User: What is the target, and where does the binder sit?

Reply: It is a leucine-rich repeat domain-containing protein from Eubacteriales, possibly just one domain of it. The site is mostly loops, with some strand, and combines an aromatic patch with charged side chains. A 90-residue minibinder lies against it, mainly through its third helix.

User: Here is the target: MQLEYDIRDDKTAVITRIPQPEAVIVLPSFVEGCPVTEIGTDVISLGKKSIAREIVLPETLIKISERAFTDLRYLKKLSLPAGLKEIADFGIFTCPDLTELYIPASVVTFGQCAFGYMYEHARAYKLNYFTLLCEKDSQAEKYAKEQKIVYRNI

And here is the starting binder: GVSEEEREEALRELEELAEEGGADGEEQYEEVEAKLEILARGSNEEEARKGNFMYVAFRSEALRVFDETDDDEEQERLLREALRRILRSA

Predicted starting complex, target first:
Amino acid sequence: MQLEYDIRDDKTAVITRIPQPEAVIVLPSFVEGCPVTEIGTDVISLGKKSIAREIVLPETLIKISERAFTDLRYLKKLSLPAGLKEIADFGIFTCPDLTELYIPASVVTFGQCAFGYMYEHARAYKLNYFTLLCEKDSQAEKYAKEQKIVYRNI
Amino acid sequence: GVSEEEREEALRELEELAEEGGADGEEQYEEVEAKLEILARGSNEEEARKGNFMYVAFRSEALRVFDETDDDEEQERLLREALRRILRSA
Repeated sequence: MQLEYDIRDDKTAVITRIPQPEAVIVLPSFVEGCPVTEIGTDVISLGKKSIAREIVLPETLIKISERAFTDLRYLKKLSLPAGLKEIADFGIFTCPDLTELYIPASVVTFGQCAFGYMYEHARAYKLNYFTLLCEKDSQAEKYAKEQKIVYRNI
Repeated sequence: GVSEEEREEALRELEELAEEGGADGEEQYEEVEAKLEILARGSNEEEARKGNFMYVAFRSEALRVFDETDDDEEQERLLREALRRILRSA
């Protein structure tokens, strides 16, 4: 699978584009010896509908940037790594088949409609039949309580 | 981010695209997307937040439009209407 990426001055990598997403996307932890720490803005181009059903993010990942995973109509599973710290605005948005998501306690920053929402008719709505899986007292739990997102502790 | 002048020009261009449109659906989508990307970068955090929503909203609308019809003129019309709804809601 082809990946586009940038290497930053601090020798970390950002995945900037996945031009032909496969049904199962397993992203590497390193590119050119540099740890992948960020999934960039608009990483999946929507010139055609994505067939992705499962995405496995690398264990090195720190941030999911704005609009990274949007309109992935077939996405059923998204594996977030234990070191993830941030999901930005609309980071996981309009993924109607993603009815369950585990967010590790390491995620402490959530943007606007970071997960559990979809677009319909000029508004963002909470997904029907969505359940967040999270640790008790995590920031994900706090976010779900504030947003009135259905959640279950694990 | 972008300057306030850049943001205002992009918004003005979006209003023109909502009224006059492009030549076909693909051109309308590309022109609108380019201006929404400017709004999504924003001149401050509040404007960037609004721009980010408008961007994902239009992307979702475009996917539905392209799925519903292959007619270039109908695509352009539906995208123009979607843009109007998004701008009014902002």

How are mutations judged?

Reply: Each is made on the running best and compared with it. All structures and mutation effects here are computed predictions, not measurements.

User: The first trial is F53M, in helix 3. What happens?

Reply: It is expected to hurt. The binder's Phe53 rests against the target's Phe90, Tyr119, Ala122, Arg123 and Ala124. Methionine reaches neither Tyr119 nor Ala122, suggesting that a flexible chain covers this patch less well than a flat ring.

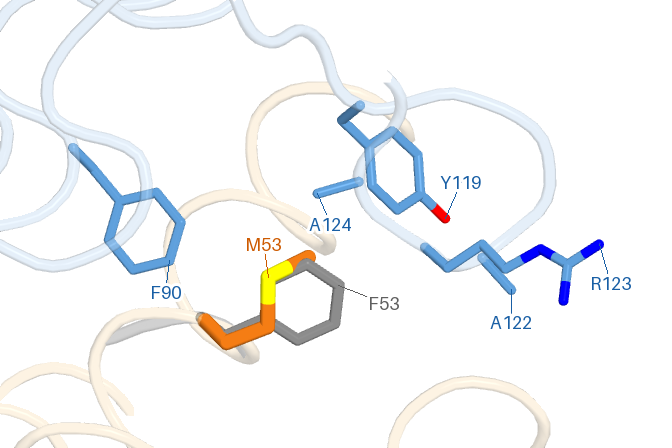
F53M beside target Phe90, Tyr119 and Ala122 to Ala124, with the old side chain gray, the new one orange and target residues blue. In every panel, a dashed line is a polar contact in that particular model; the text goes by what most predictions agree on, which may be fewer bonds.

User: What about E61K, further along that helix?

Reply: This is expected to hurt badly. The binder's Glu61 lies against the target's Tyr119 and hydrogen-bonds to it. Lysine reverses the charge and cannot accept a hydrogen bond, which may explain the loss, but the variant has no reliable predicted placement to inspect.

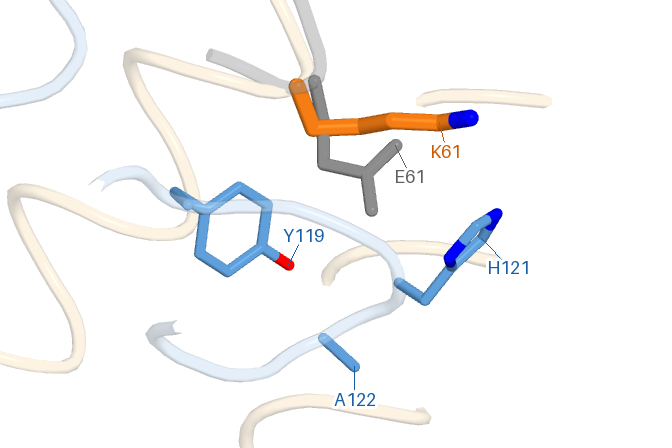
E61K with target Tyr119, His121 and Ala122.

User: And G22S, in a binder loop?

Reply: No real change is expected. Neither glycine nor serine makes lasting contact with the target. A hydrogen bond appears elsewhere, between the binder's Tyr55 and the target's Asp42, without evident benefit. The starting design remains the running best.

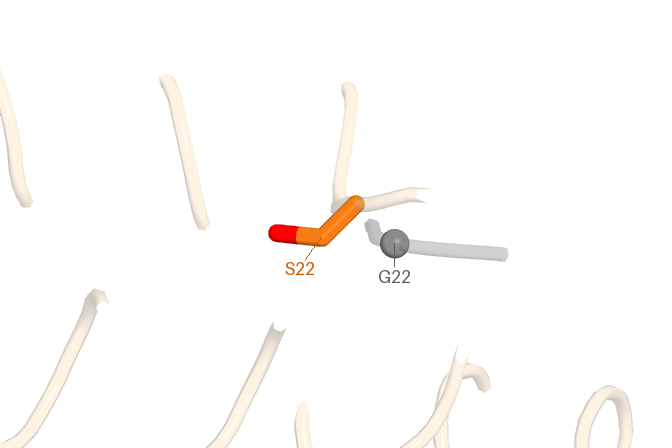
G22S, with no target residue near enough to draw.

User: How does Y55K fare, back in helix 3?

Reply: It is expected to help, and becomes the running best. The binder's Tyr55 sits against the target's Asp42 and Arg67. Lysine still leans on Arg67 and forms a salt bridge with Asp42, which in this design may outweigh having two positive charges close together.

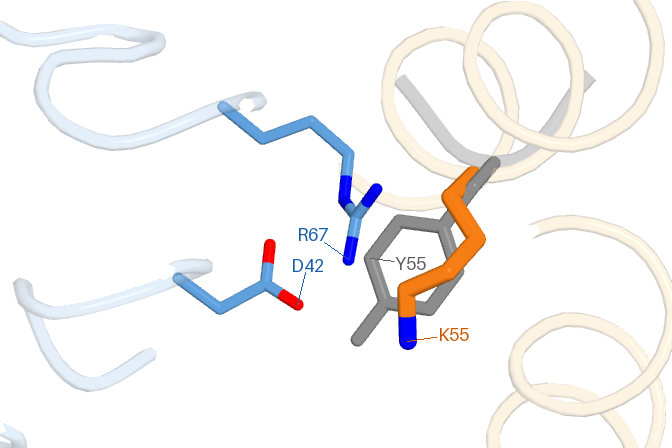
Y55K with target Asp42 and Arg67.

User: What does R59A do, one turn along?

Reply: Expect it to hurt a great deal. In the running best, the binder's Arg59 hydrogen-bonds to the target's Thr70 and Ile44 backbone, touches Leu46 and forms a salt bridge with Asp71. Alanine keeps none of this, and the binder's Tyr29 also leaves Leu46. Arginine's reach and multiple hydrogen-bond donors seem to tie these loops to the helix.

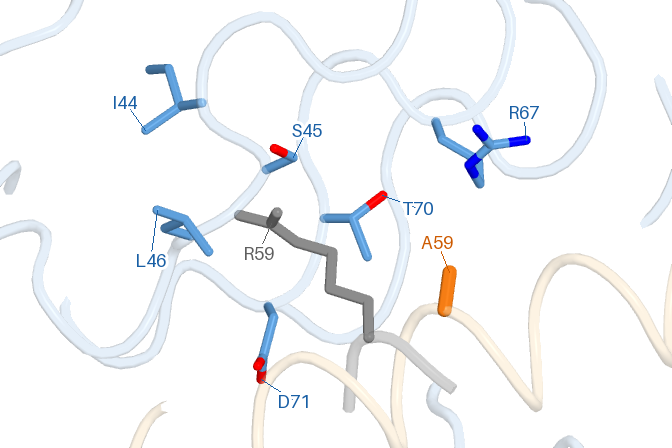
R59A with target Ile44, Leu46, Arg67, Thr70 and Asp71.

User: What about V56W, on the same face?

Reply: The mutation is expected to hurt severely. The binder's Val56 nestles against the target's Arg67, Phe90 and Phe93. Tryptophan adds Thr70 and Tyr119, but the binder shifts, breaking contacts that include the salt bridge from its Glu37 to the target's Arg67. The ring is probably too large, so touching more residues does not mean fitting better.

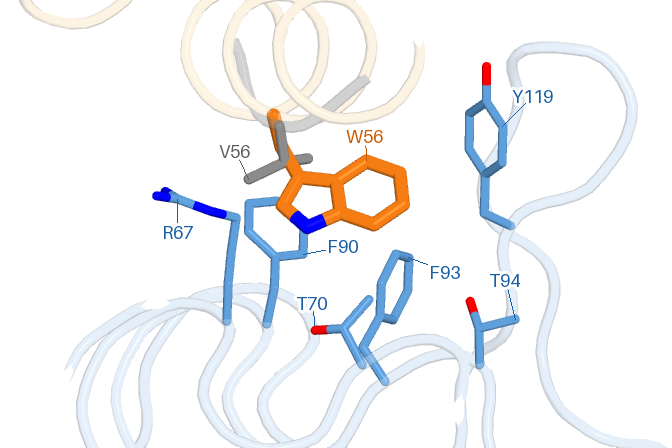
V56W with target Arg67, Thr70, Phe90, Phe93 and Tyr119, the old binder overlaid on the new pose.

User: And N52R, a turn earlier?

Reply: This one is expected to help, so it joins Y55K in the running best. The binder's Asn52 hydrogen-bonds to the target's Arg67 and touches Phe90. Arginine trades those contacts for a salt bridge with Asp89, a plausible source of the gain. Charges also rearrange nearby: the binder's Arg59 pairs with the target's Asp42, while its Glu37 loses the bridge to Arg67.

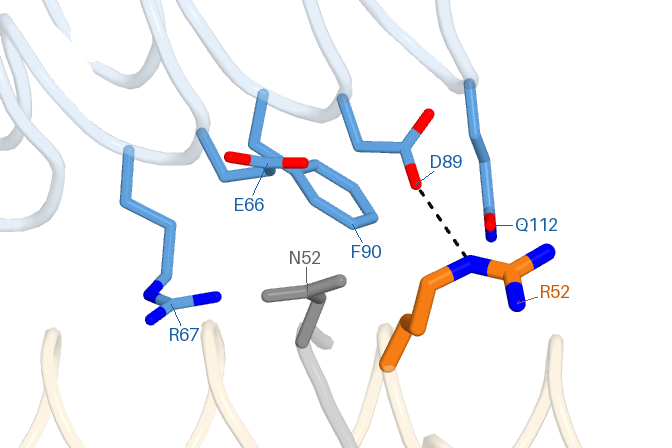
N52R with target Arg67, Asp89, Phe90 and Gln112.

User: What comes of F53V?

Reply: It is expected to hurt heavily. Where the binder's Phe53 spans the patch from the target's Phe90 to Ala124, valine only grazes Phe90 and Gln112. Together with methionine, this suggests that being hydrophobic is not enough, and that the position needs the ring's size and shape.

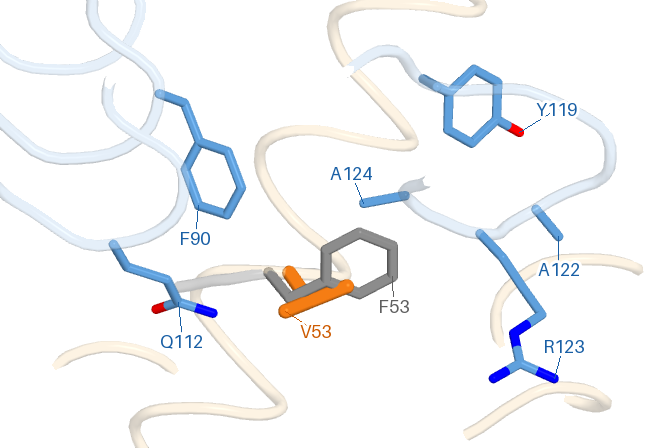
F53V with target Phe90, Gln112, Tyr119 and Ala122 to Ala124.

User: How about V56A?

Reply: Alanine is expected to help, and is carried forward alongside N52R and Y55K. It keeps valine's contacts with the target's Arg67 and Phe90 but gives up Phe93. Elsewhere, the binder's Arg59 regains the target's Leu46, and its Arg64 gains a salt bridge to Asp71, though near the positive Arg73. A smaller side chain may let the helix settle more comfortably, consistent with the tryptophan result.

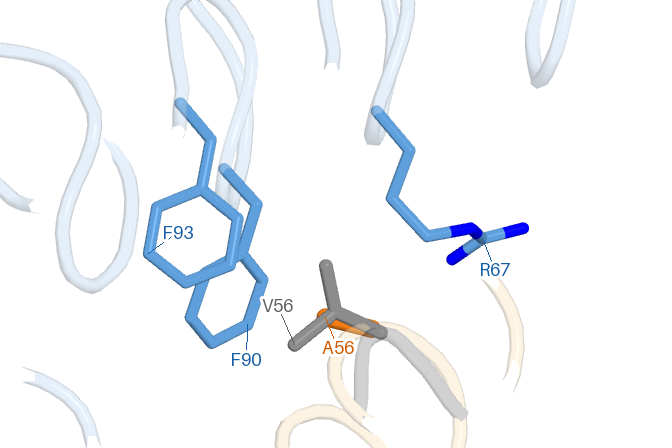
V56A with target Arg67, Phe90 and Phe93.

User: And A56D, at that same position?

Reply: Aspartate is expected to hurt sharply. Alanine's snug contact with the target's Arg67 and Phe90 gives way to a complex that cannot be modelled with confidence. Burying a charge beside aromatic rings is a likely cost, even with Arg67 nearby.

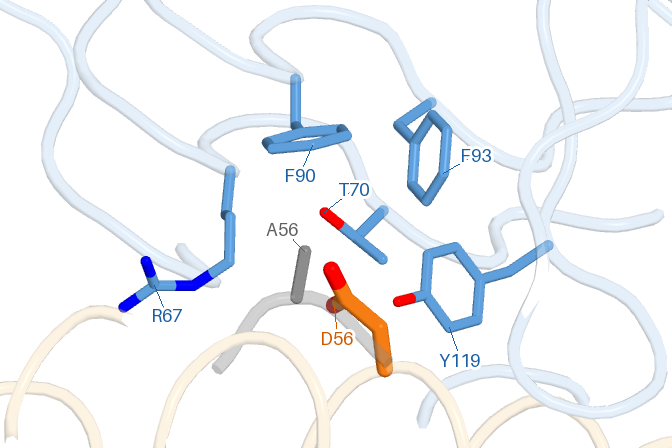
A56D with target Arg67, Thr70, Phe90, Phe93 and Tyr119.

User: What if K55Y restores the original tyrosine?

Reply: The expected effect is about neutral, and lysine stays. Both residues lean on the target's Arg67. By now the binder's Lys55 has no salt bridge with the target's Asp42, which pairs with the binder's Arg59 instead. That may be why lysine's earlier advantage has faded: a mutation's value can depend on its neighbours.

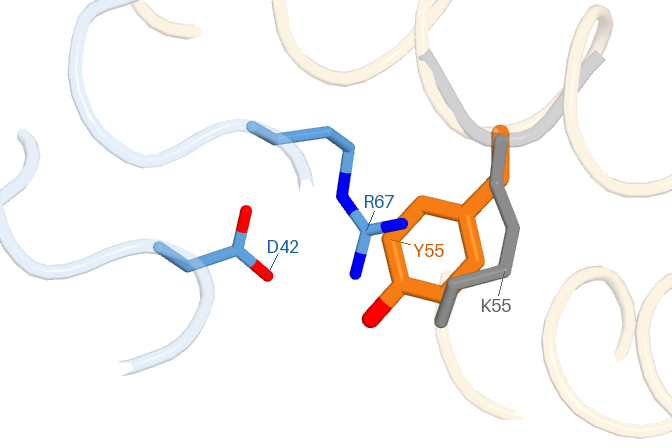
K55Y with target Asp42 and Arg67.

User: What does A62V do, further down helix 3?

Reply: It is expected to hurt. The binder's Ala62 just brushes the target's Leu46, and valine makes fuller contact. However, the binder's Arg59 loses Leu46 and its Arg64 loses the salt bridge to Asp71. The added bulk may unsettle more useful interactions.

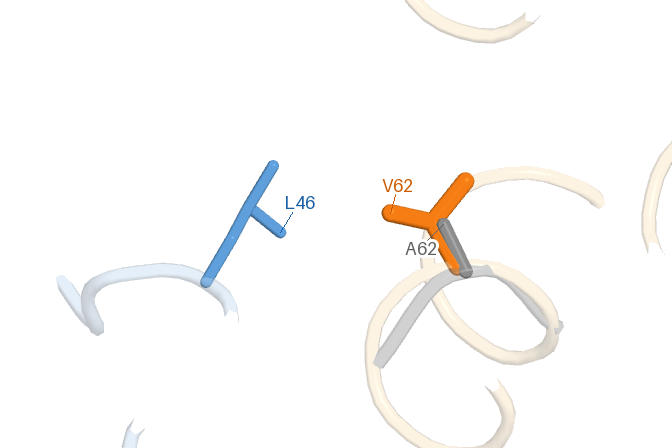
A62V with target Leu46.

User: How does F53E turn out?

Reply: The prediction is that it hurts greatly. The binder's Phe53 covers the patch around the target's Phe90 and Tyr119, whereas the glutamate variant yields no dependable binding position. A carboxylate presumably suits this largely nonpolar surface poorly, despite the neighbouring Arg123.

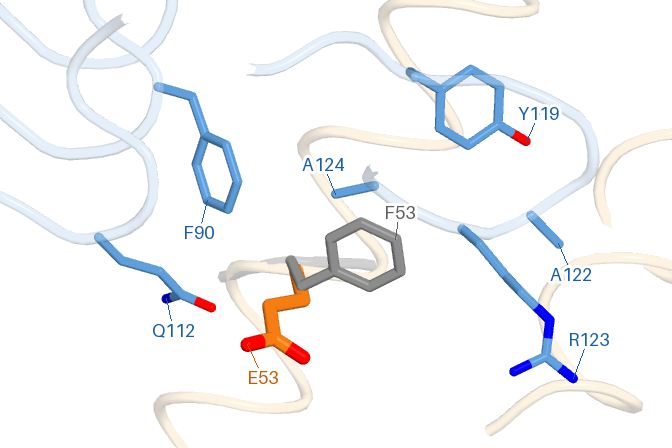
F53E overlaid on the earlier design's pose, with target Phe90, Tyr119 and Ala122 to Ala124.

User: And R52Y?

Reply: Tyrosine is expected to hurt a lot. It cannot reproduce the salt bridge from the binder's Arg52 to the target's Asp89, and the variant's placement is uncertain. Since neutral asparagine is tolerated here, lost charge is unlikely to be the whole explanation; the rigid ring may also fit poorly.

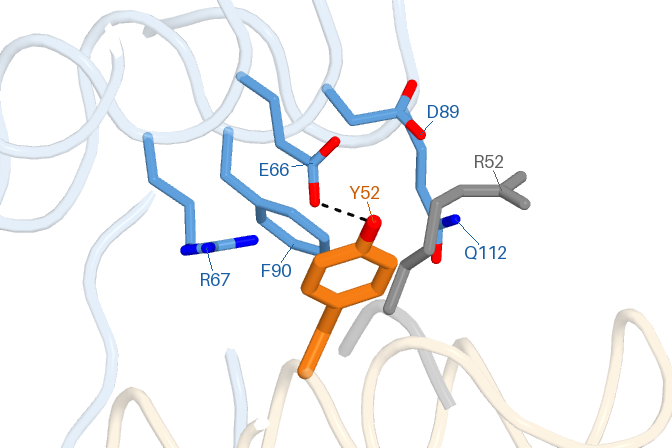
R52Y with target Arg67, Asp89, Phe90 and Gln112.

User: What about R49H, earlier in the helix?

Reply: It is expected to make little difference, so the binder keeps Arg49. Both residues touch the target's Gln112 and hydrogen-bond to it through their own backbone, which probably explains why the side chain can change.

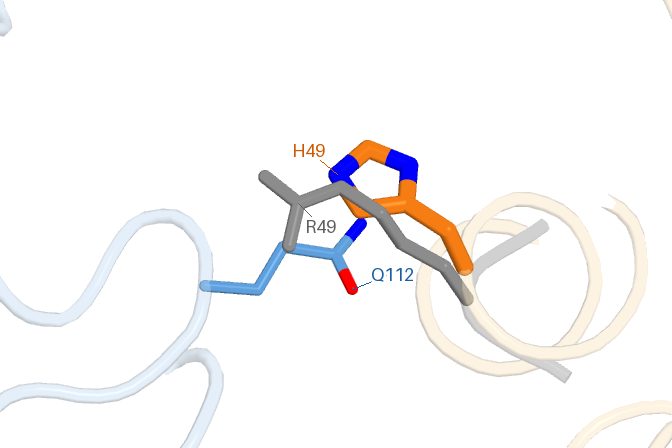
R49H with target Gln112.

User: Which design is best overall?

Reply: The one carrying N52R, Y55K and V56A. Its modelled interface is confident, and it is predicted to be far better than the start.

Its sequence is: GVSEEEREEALRELEELAEEGGADGEEQYEEVEAKLEILARGSNEEEARKGRFMKAAFRSEALRVFDETDDDEEQERLLREALRRILRSA

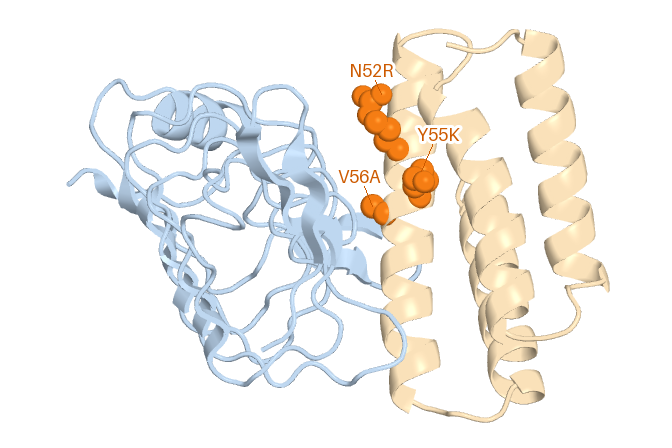
The final complex, with the target pale blue, the binder pale orange and the side chains that differ from the start as orange spheres.

User: So what does this target want from a binder?

Reply: The predictions favor a helix with an aromatic centre and well-placed charges around it. On the binder, that means phenylalanine at 53 over the target's Phe90 and Tyr119, and a small, uncharged residue at 56, with alanine the best of those tried. They favor arginine at 52 for the target's Asp89, arginine at 59 for the loop around Asp42, and glutamate at 61 for Tyr119.

Binder position 55 takes lysine or tyrosine in the final setting, 49 tolerates histidine, and 22 tolerates serine. The predictions argue against bulk at 56 or 62, acidic residues at 53 or 56, methionine or valine at 53, tyrosine at 52, shortening Arg59 and reversing the charge at 61.